# Reading a nanobody interface on a metal-dependent hydrolase

The surface this nanobody covers is built mostly from loops, where acidic side chains and histidines lie among aromatic rings and small polar residues. It belongs to the UPF0173 metal-dependent hydrolase CMJ57_05685, from Planctomycetota.

Target sequence: MPLKITYHGHSTFLLDDGTHRLLLDPFHDDNPSCTTPAEAIQCTHILVSHGHEDHMADAANIALRCKATVFATHEITTYLGEQGVTDLEPGNTGGCIQAPFGSIDFTPALHSSSFQGRYMGDPLGAVITMGGHRTYFAGDTALFSDMKLIKTLYRPDIAILPIGDRFTMGPKHAAMAAEWISPRLVIPCHYNTWDPIRVDHQLFNPAGIETRFLEPGQTLETESIS

Starting nanobody: EVQLVESGGGVVQPGGSLRLSCAASGFDIEYYDMYWYRQAAGIERELIASIFMSNRTKYVDSVKGRFTISRDNSENTMYLQMNSLRAEDTGLYYCAAEPRGFAAAPSRGDFLYWGQGTLVTVSS

Folding the sequences together gives this model.
Amino acid sequence: MPLKITYHGHSTFLLDDGTHRLLLDPFHDDNPSCTTPAEAIQCTHILVSHGHEDHMADAANIALRCKATVFATHEITTYLGEQGVTDLEPGNTGGCIQAPFGSIDFTPALHSSSFQGRYMGDPLGAVITMGGHRTYFAGDTALFSDMKLIKTLYRPDIAILPIGDRFTMGPKHAAMAAEWISPRLVIPCHYNTWDPIRVDHQLFNPAGIETRFLEPGQTLETESIS
Amino acid sequence: EVQLVESGGGVVQPGGSLRLSCAASGFDIEYYDMYWYRQAAGIERELIASIFMSNRTKYVDSVKGRFTISRDNSENTMYLQMNSLRAEDTGLYYCAAEPRGFAAAPSRGDFLYWGQGTLVTVSS
Repeated sequence: MPLKITYHGHSTFLLDDGTHRLLLDPFHDDNPSCTTPAEAIQCTHILVSHGHEDHMADAANIALRCKATVFATHEITTYLGEQGVTDLEPGNTGGCIQAPFGSIDFTPALHSSSFQGRYMGDPLGAVITMGGHRTYFAGDTALFSDMKLIKTLYRPDIAILPIGDRFTMGPKHAAMAAEWISPRLVIPCHYNTWDPIRVDHQLFNPAGIETRFLEPGQTLETESIS
Repeated sequence: EVQLVESGGGVVQPGGSLRLSCAASGFDIEYYDMYWYRQAAGIERELIASIFMSNRTKYVDSVKGRFTISRDNSENTMYLQMNSLRAEDTGLYYCAAEPRGFAAAPSRGDFLYWGQGTLVTVSS
């Protein structure tokens, strides 16, 4: 089955393999780039990369309504448990969780992770094995040399990278990350949501790698090809 | 040097209003999540209002509809408008700022920059 990737703006993505729907970093109702309200989302699973408000604002309400399984750090899952979410799968950097759609391998990210002064664990990226693809969802991160290990350990064919600068990699640093990781396809995210992360996205031009700039609400259907 | 300085506290009768200010220096509040906390005598600090970098606001139930958080990026100042004050609103009011990114943390294990507090007394 092809993987369907829907971009909801900022860092919010829905991965759909025809049976399972994995929602990444849910930020809908207060996301200036998102036209899909949280109430309209149907998902079976949620992944939260870190505890900043713009990456988990709608995690609890969506998880409760959909009875979704949530993958995140221990600290984030503890917080969501206090909000009433019951199906929680904590993990951490370097670990792997098996899932009905495949698996999630947690990767390092160079960022911070807190919510209203509360420690939310280390910021994470993830390699998601789903729908015949290995998708590297970097989360919010700087460029760092250990990103070369993402290629060595996981060989992702799709990468989702922040390019918004200021708080994460900007376009030129993210192009270096993409070239180090060498995916077949790269999808930039986390840019132009607000003025502080406004960038010229055309500066993101990694050599030899197909780049897809998705509009919020747009769905990309991947093909089953090698 | 990062500093937050609160002002506007004082004594007010129940039902009255006060406007608190939090003047920031050493950073631009535009790029931070900003908060108001309060602390009654002998009790832990309580988060009461948030204004995120997105300008989205969030309030605890006890102040919803009575308090309004706002900011003026050109003055680098955050505000808390407090209306319909009650005796239980008495306490020290602190502003706080939450940096984003790995390089901006105030200290190891502490995620917020804090002001010194301004006292609000609602006399019954």

Every structure and outcome here comes from computation, and none from experiment. Numbering runs sequentially along each chain and follows no antibody scheme. Each trial mutates the template, meaning the best design so far, and is compared with it.

## Trial 1: Y31F/F52G

The binder's Tyr31, in CDR1, rests against target Arg166, Phe167 and Pro196, while its Phe52, in CDR2, meets target Glu53. What happens when the first loses its hydroxyl and the second its whole side chain?

Prediction: The variant is inferior by the score and cannot be placed reliably on the target. Losing the Phe52 ring may be responsible, but neither mutation is tested alone.

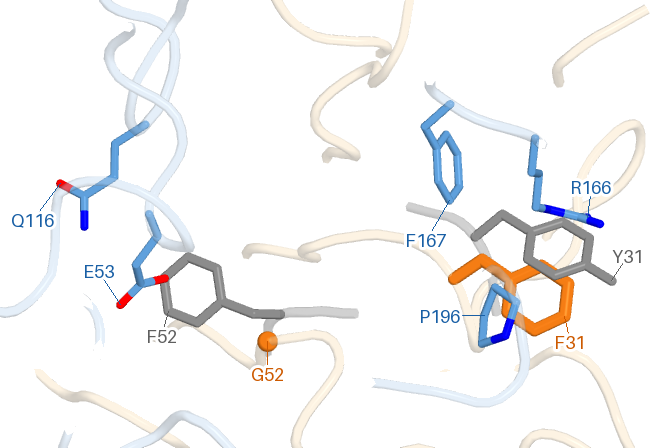
Y31F/F52G, with old side chains gray, new ones orange, and target Glu53, Gln116, Arg166, Phe167 and Pro196 blue. The close-ups each come from a single predicted structure, whose polar contacts are dashed; a bond that most other predictions lack is treated as absent in the text.

## Trial 2: Y31L

How does leucine compare with the binder's Tyr31 against target Arg166, Phe167 and Pro196?

Prediction: Leucine brings a predicted gain and enters the template. It touches the same residues, while binder Ser54 loses contact with target Trp194. A smaller aliphatic group may fit this patch better, though the contacts do not settle why.

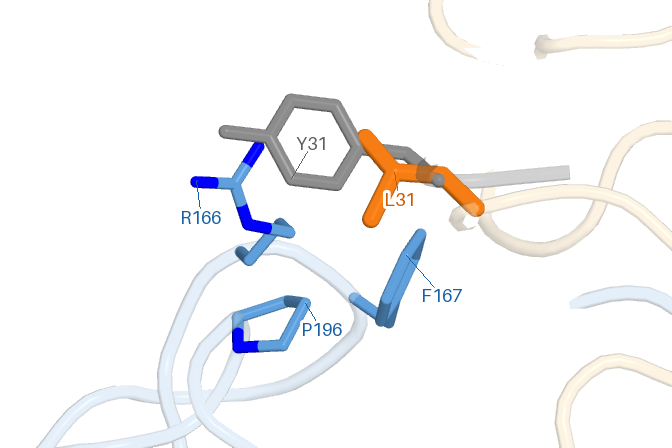
Y31L beside target Arg166, Phe167 and Pro196.

## Trial 3: G101T/F111L

In CDR3, the Gly101 backbone hydrogen-bonds to target Ser112, and Phe111 lies against target Ser114 and Tyr119. What do threonine and leucine do in their places?

Prediction: The pair is superior by the score, and both are carried forward. Thr101 reaches target Phe167, Leu111 settles against target Gly117, Arg118 and Tyr119, and binder Arg100 gains a backbone hydrogen bond to target Ser112. Closer packing plausibly helps, through either mutation or both.

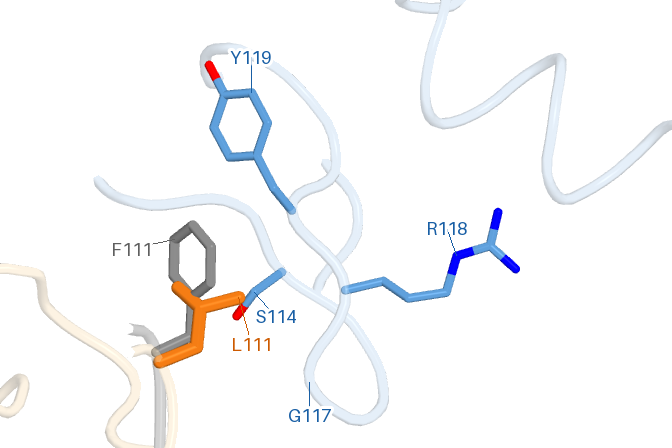
F111L with target Ser114, Gly117, Arg118 and Tyr119.

## Trial 4: Y35N/K58L/F102A

Tyr35 in CDR1 leans on target Gln116 and hydrogen-bonds to its backbone. Lys58 in CDR2 hydrogen-bonds to target Tyr79, and Phe102 in CDR3 grazes target His111 and Ser112. What follows from shortening all three?

Prediction: By the model, this design is more likely to bind, and it becomes the template. The new residues only brush the target: Asn35 at Gln116, Leu58 at Phe115 and Gln116, and Ala102 at His111 and Ser112. Elsewhere, binder Ser50 and Glu98 now press against target Gln116 and binder Arg56 forms a salt bridge with target Glu53, although Leu111 leaves target Gly117. The benefit may therefore be indirect, and no single mutation can claim it.

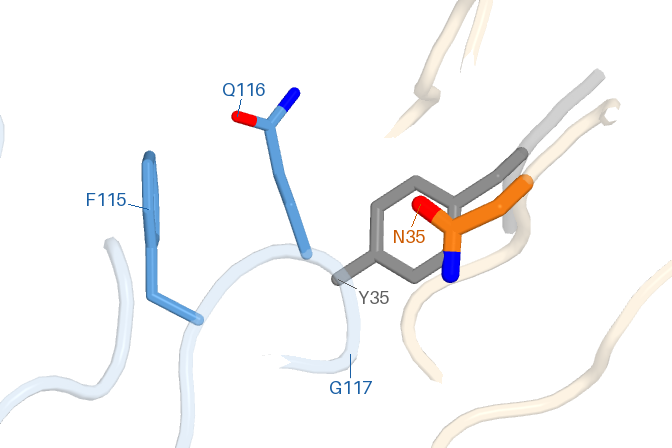
Y35N near target Phe115, Gln116 and Gly117.

## Trial 5: T57K/R100Y

Thr57 in CDR2 has no consistent partner. Arg100 in CDR3 lies against target His52 and Phe167, forms a salt bridge with Asp54, and hydrogen-bonds through its backbone to Ser112. How do lysine at 57 and tyrosine at 100 fare?

Prediction: The result is a predicted loss, so the template stands. Lys57 finds no lasting contact, and Tyr100 preserves everything except the salt bridge. The missing charge pair is the likeliest cause.

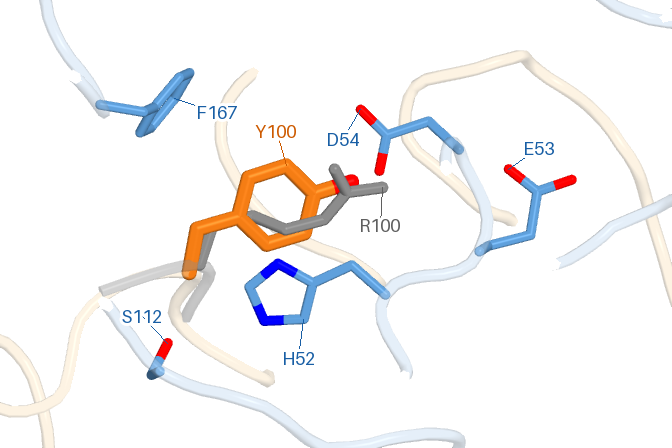
R100Y among target His52, Glu53, Asp54, Ser112 and Phe167.

## Trial 6: S50R

Ser50 in CDR2 sits against target Gln116 and hydrogen-bonds to it. What is the effect of arginine, a much longer hydrogen-bond donor?

Prediction: The variant is far inferior by the score and is dropped. No dependable binding arrangement emerges, so crowding around Gln116 is a reasonable guess that contacts cannot confirm.

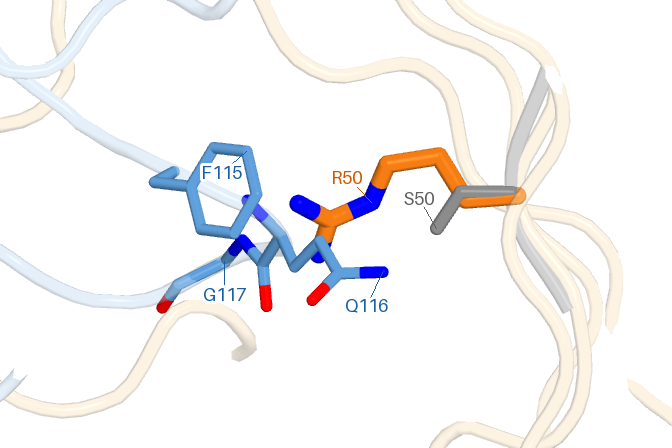
S50R laid onto the earlier design's pose, with target Phe115, Gln116 and Gly117.

## Trial 7: R100N/L112S

Binder Arg100 pairs with target Asp54, and binder Leu112, also in CDR3, covers target Gly117. What if both become smaller, neutral polar residues?

Prediction: A large predicted loss leaves the template unchanged. Asn100 touches target Phe167 and makes backbone hydrogen bonds to His111 and Ser112, but gives up Asp54 and His52. The binder's new Ser112 has no stable contact, and its Glu98 loses the bond to the target's Gln116 backbone. These losses probably add up.

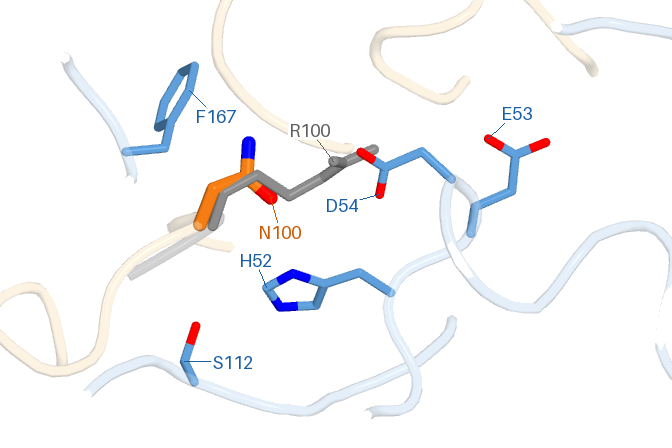
R100N with target His52, Glu53, Asp54, Ser112 and Phe167.

## Trial 8: R100Y/T101G

Binder Arg100 and Thr101 both touch target Phe167 and bond through their backbones to Ser112, with the arginine also bridging to Asp54. How does a tyrosine and glycine pair compare?

Prediction: It is less likely to bind, by the model, and is not kept. Tyr100 contacts target His52 and Phe167 and hydrogen-bonds to Asp54, while Gly101 holds Ser112 but loses Phe167. A neutral hydrogen bond may be a poor substitute for the salt bridge, and the lost packing may also count.

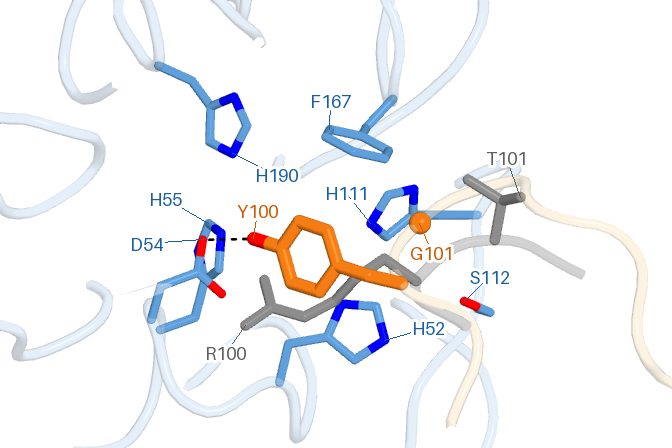
R100Y/T101G amid target residues including His52, Asp54, Ser112 and Phe167.

## Trial 9: E30I

Glu30 in CDR1 only skims target Pro196. What does a branched hydrocarbon side chain do here?

Prediction: The two designs are about level by the score, and the template keeps Glu30. Ile30 touches Pro196 just as lightly, which suggests a position on the rim of the interface.

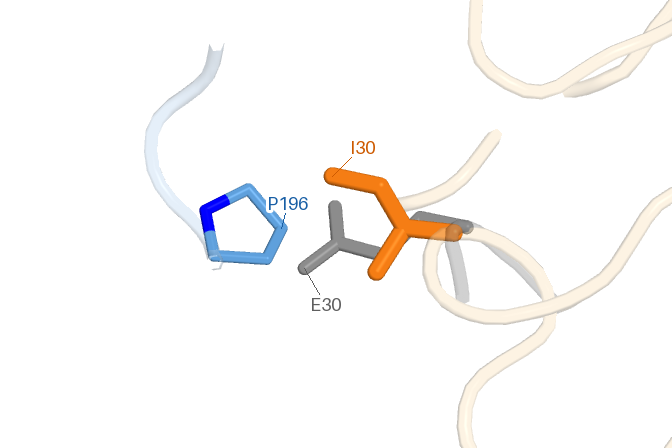
E30I next to target Pro196.

## Trial 10: S54R/E98L

Ser54 in CDR2 touches target Phe27 and hydrogen-bonds to Glu53. Glu98 in CDR3 hydrogen-bonds to target Ser114 and the backbone of Gln116 and Gly117. What comes of arginine at 54 and leucine at 98?

Prediction: The model finds this variant far less likely to bind, and it is set aside. Its position on the target is uncertain. Leucine's side chain cannot accept glutamate's hydrogen bonds, a plausible cause, though Arg54 may contribute.

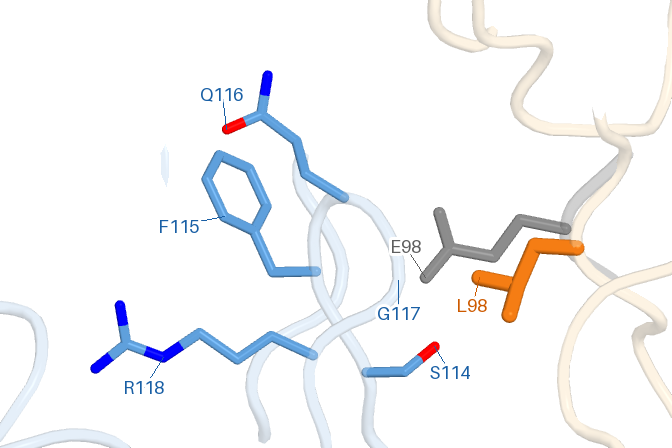
E98L laid onto the earlier design's pose, beside target Ser114 through Arg118.

## Trial 11: E30Y

Binder Glu30 makes only glancing contact with target Pro196. Does an aromatic ring change the outcome?

Prediction: There is no appreciable predicted gain or loss, and the template stays. Tyr30 does rest against Pro196, as aromatic rings often do with proline, but the contact seems to add little.

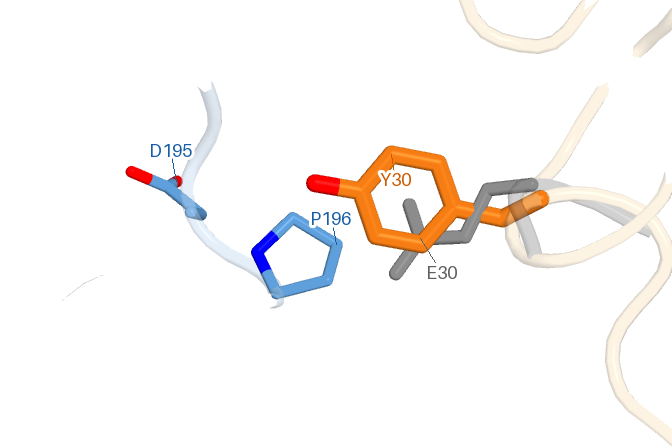
E30Y beside target Asp195 and Pro196.

## Trial 12: E98L/T101Y

Binder Glu98 bonds to the target loop at Ser114, Gln116 and Gly117, while Thr101 meets target Ser112 and Phe167. How does the design respond to leucine and tyrosine, respectively?

Prediction: The predicted loss is large, and neither mutation is retained. Leu98 merely grazes that loop, and Tyr101 scarcely reaches target His111, Ser112 and Phe167. Binder Leu58 gains contact with target Phe115, but binder Tyr37, Arg56 and Arg100 lose polar links to target Gln116, Asp30 and Ser112, respectively. The interface appears to loosen broadly, perhaps through the missing carboxylate, the added bulk, or both.

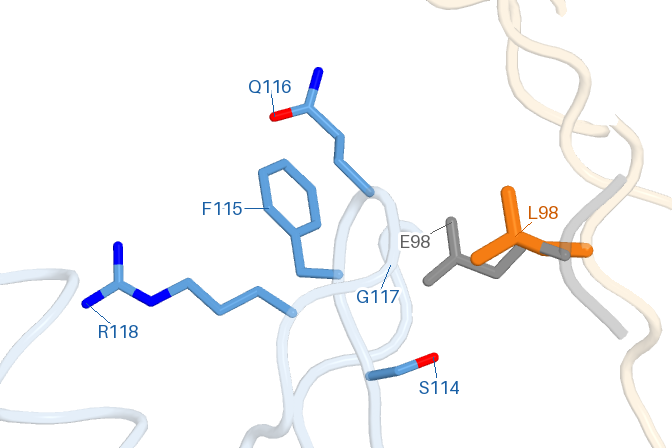
E98L alongside target Ser114 through Arg118.

## Trial 13: R100P

Binder Arg100 engages target His52, Asp54, Ser112 and Phe167. What happens with proline, which restricts the backbone?

Prediction: Proline is far inferior by the score, so arginine remains. Pro100 keeps the Ser112 backbone bond and the Phe167 contact but loses His52 and Asp54. This lone mutation suggests that arginine's reach and charge matter, although proline may also strain the loop.

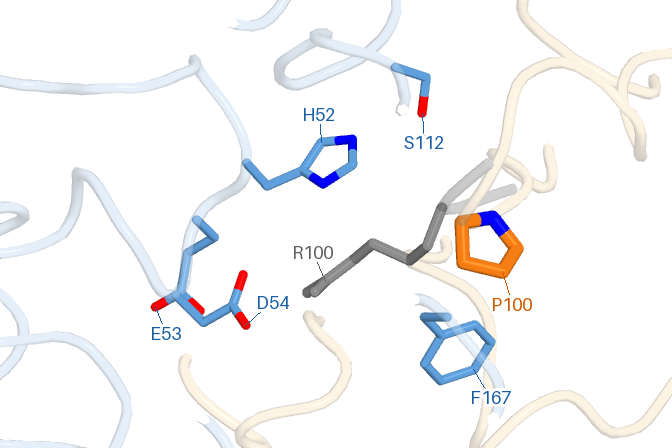
R100P among target His52, Glu53, Asp54, Ser112 and Phe167.

## Trial 14: S54W/R100Y

Binder Ser54 meets target Phe27 and Glu53, and Arg100 pairs with target Asp54. What do aromatic side chains at both positions bring?

Prediction: They bring a large predicted loss and are not adopted. Trp54 spreads over target Phe27, Glu53, Asp54 and Trp194, still hydrogen-bonding to Glu53. However, Tyr100 lacks the salt bridge, and binder Thr101 leaves target Phe167. The loss exceeds that of the other Tyr100 variants, hinting that tryptophan disturbs the fit despite its wider contact.

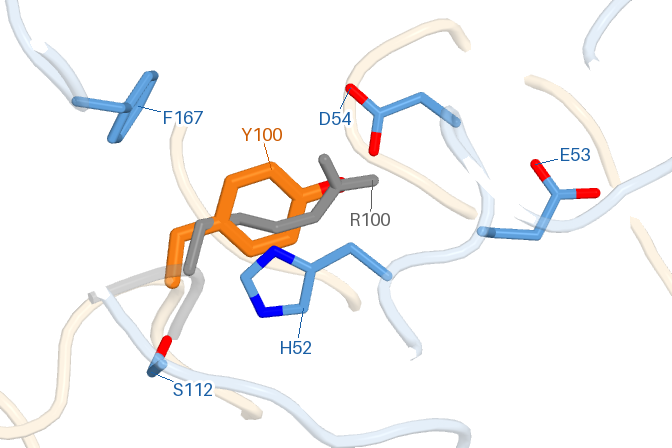
R100Y with target His52, Glu53, Asp54, Ser112 and Phe167.

## Trial 15: F52R/E98W

Binder Phe52 lies against target Glu53, Phe115 and Gln116, and Glu98 bonds to target Ser114, Gln116 and Gly117. How do arginine at 52 and tryptophan at 98 compare?

Prediction: By the model, the variant is much less likely to bind, and the template holds. No trustworthy placement is found. Lost hydrogen bonds at 98 or lost aromatic packing at 52 could each be responsible.

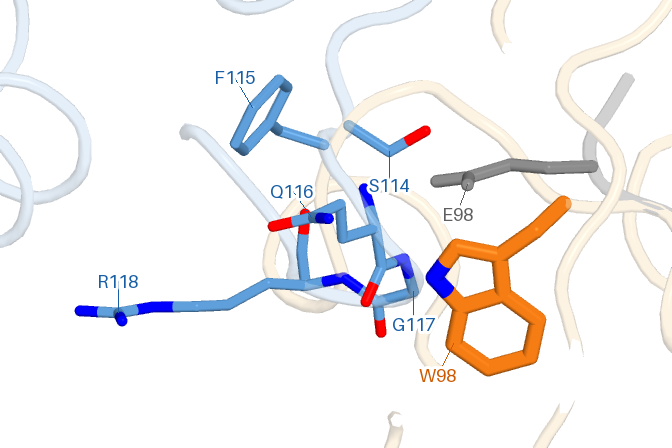
E98W laid onto the earlier design's pose, with target Ser114 through Arg118.

## What this target wants from a binder

The best design overall comes from trial 4 and carries Y31L/Y35N/K58L/G101T/F102A/F111L. It is far superior to the start by the score, and its interface is predicted with confidence.

Final nanobody: EVQLVESGGGVVQPGGSLRLSCAASGFDIELYDMNWYRQAAGIERELIASIFMSNRTLYVDSVKGRFTISRDNSENTMYLQMNSLRAEDTGLYYCAAEPRTAAAAPSRGDLLYWGQGTLVTVSS

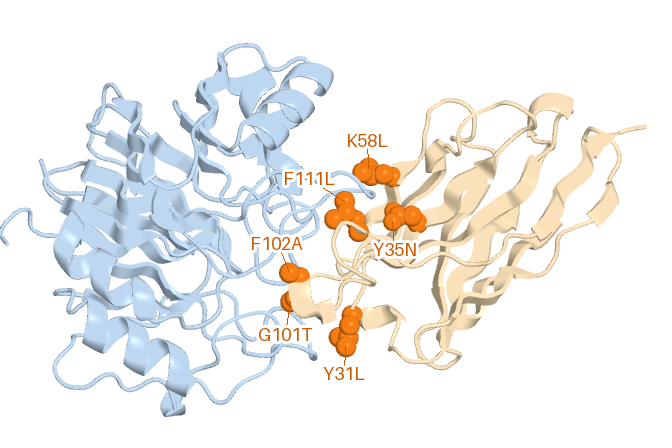
The whole final complex, with the target pale blue, the binder pale orange, and side chains that differ from the start as orange spheres.

The predictions favor two charged anchors in CDR3: arginine at 100 to pair with target Asp54, and glutamate at 98 to accept hydrogen bonds from target Ser114, Gln116 and Gly117. Every variant replacing either shows a predicted loss, though Glu98 is never changed alone.

Around target Gln116, the favored binder keeps a small polar Ser50, supported by Phe52 and framework Tyr37 and Leu47. Its Arg56 offers positive charge to target Asp30 and Glu53, and Ser54 hydrogen-bonds to the latter. Moderately sized Leu31, Met53 and Thr101 cover target Phe167, while Leu111 and Leu112 lie along target Gly117 through Tyr119.

Position 30 tolerates both replacements tried without benefit. The predictions argue against removing either anchor or placing arginine at 50 and, less certainly because the mutations come in pairs, against bulk at 54 or losing the ring at 52.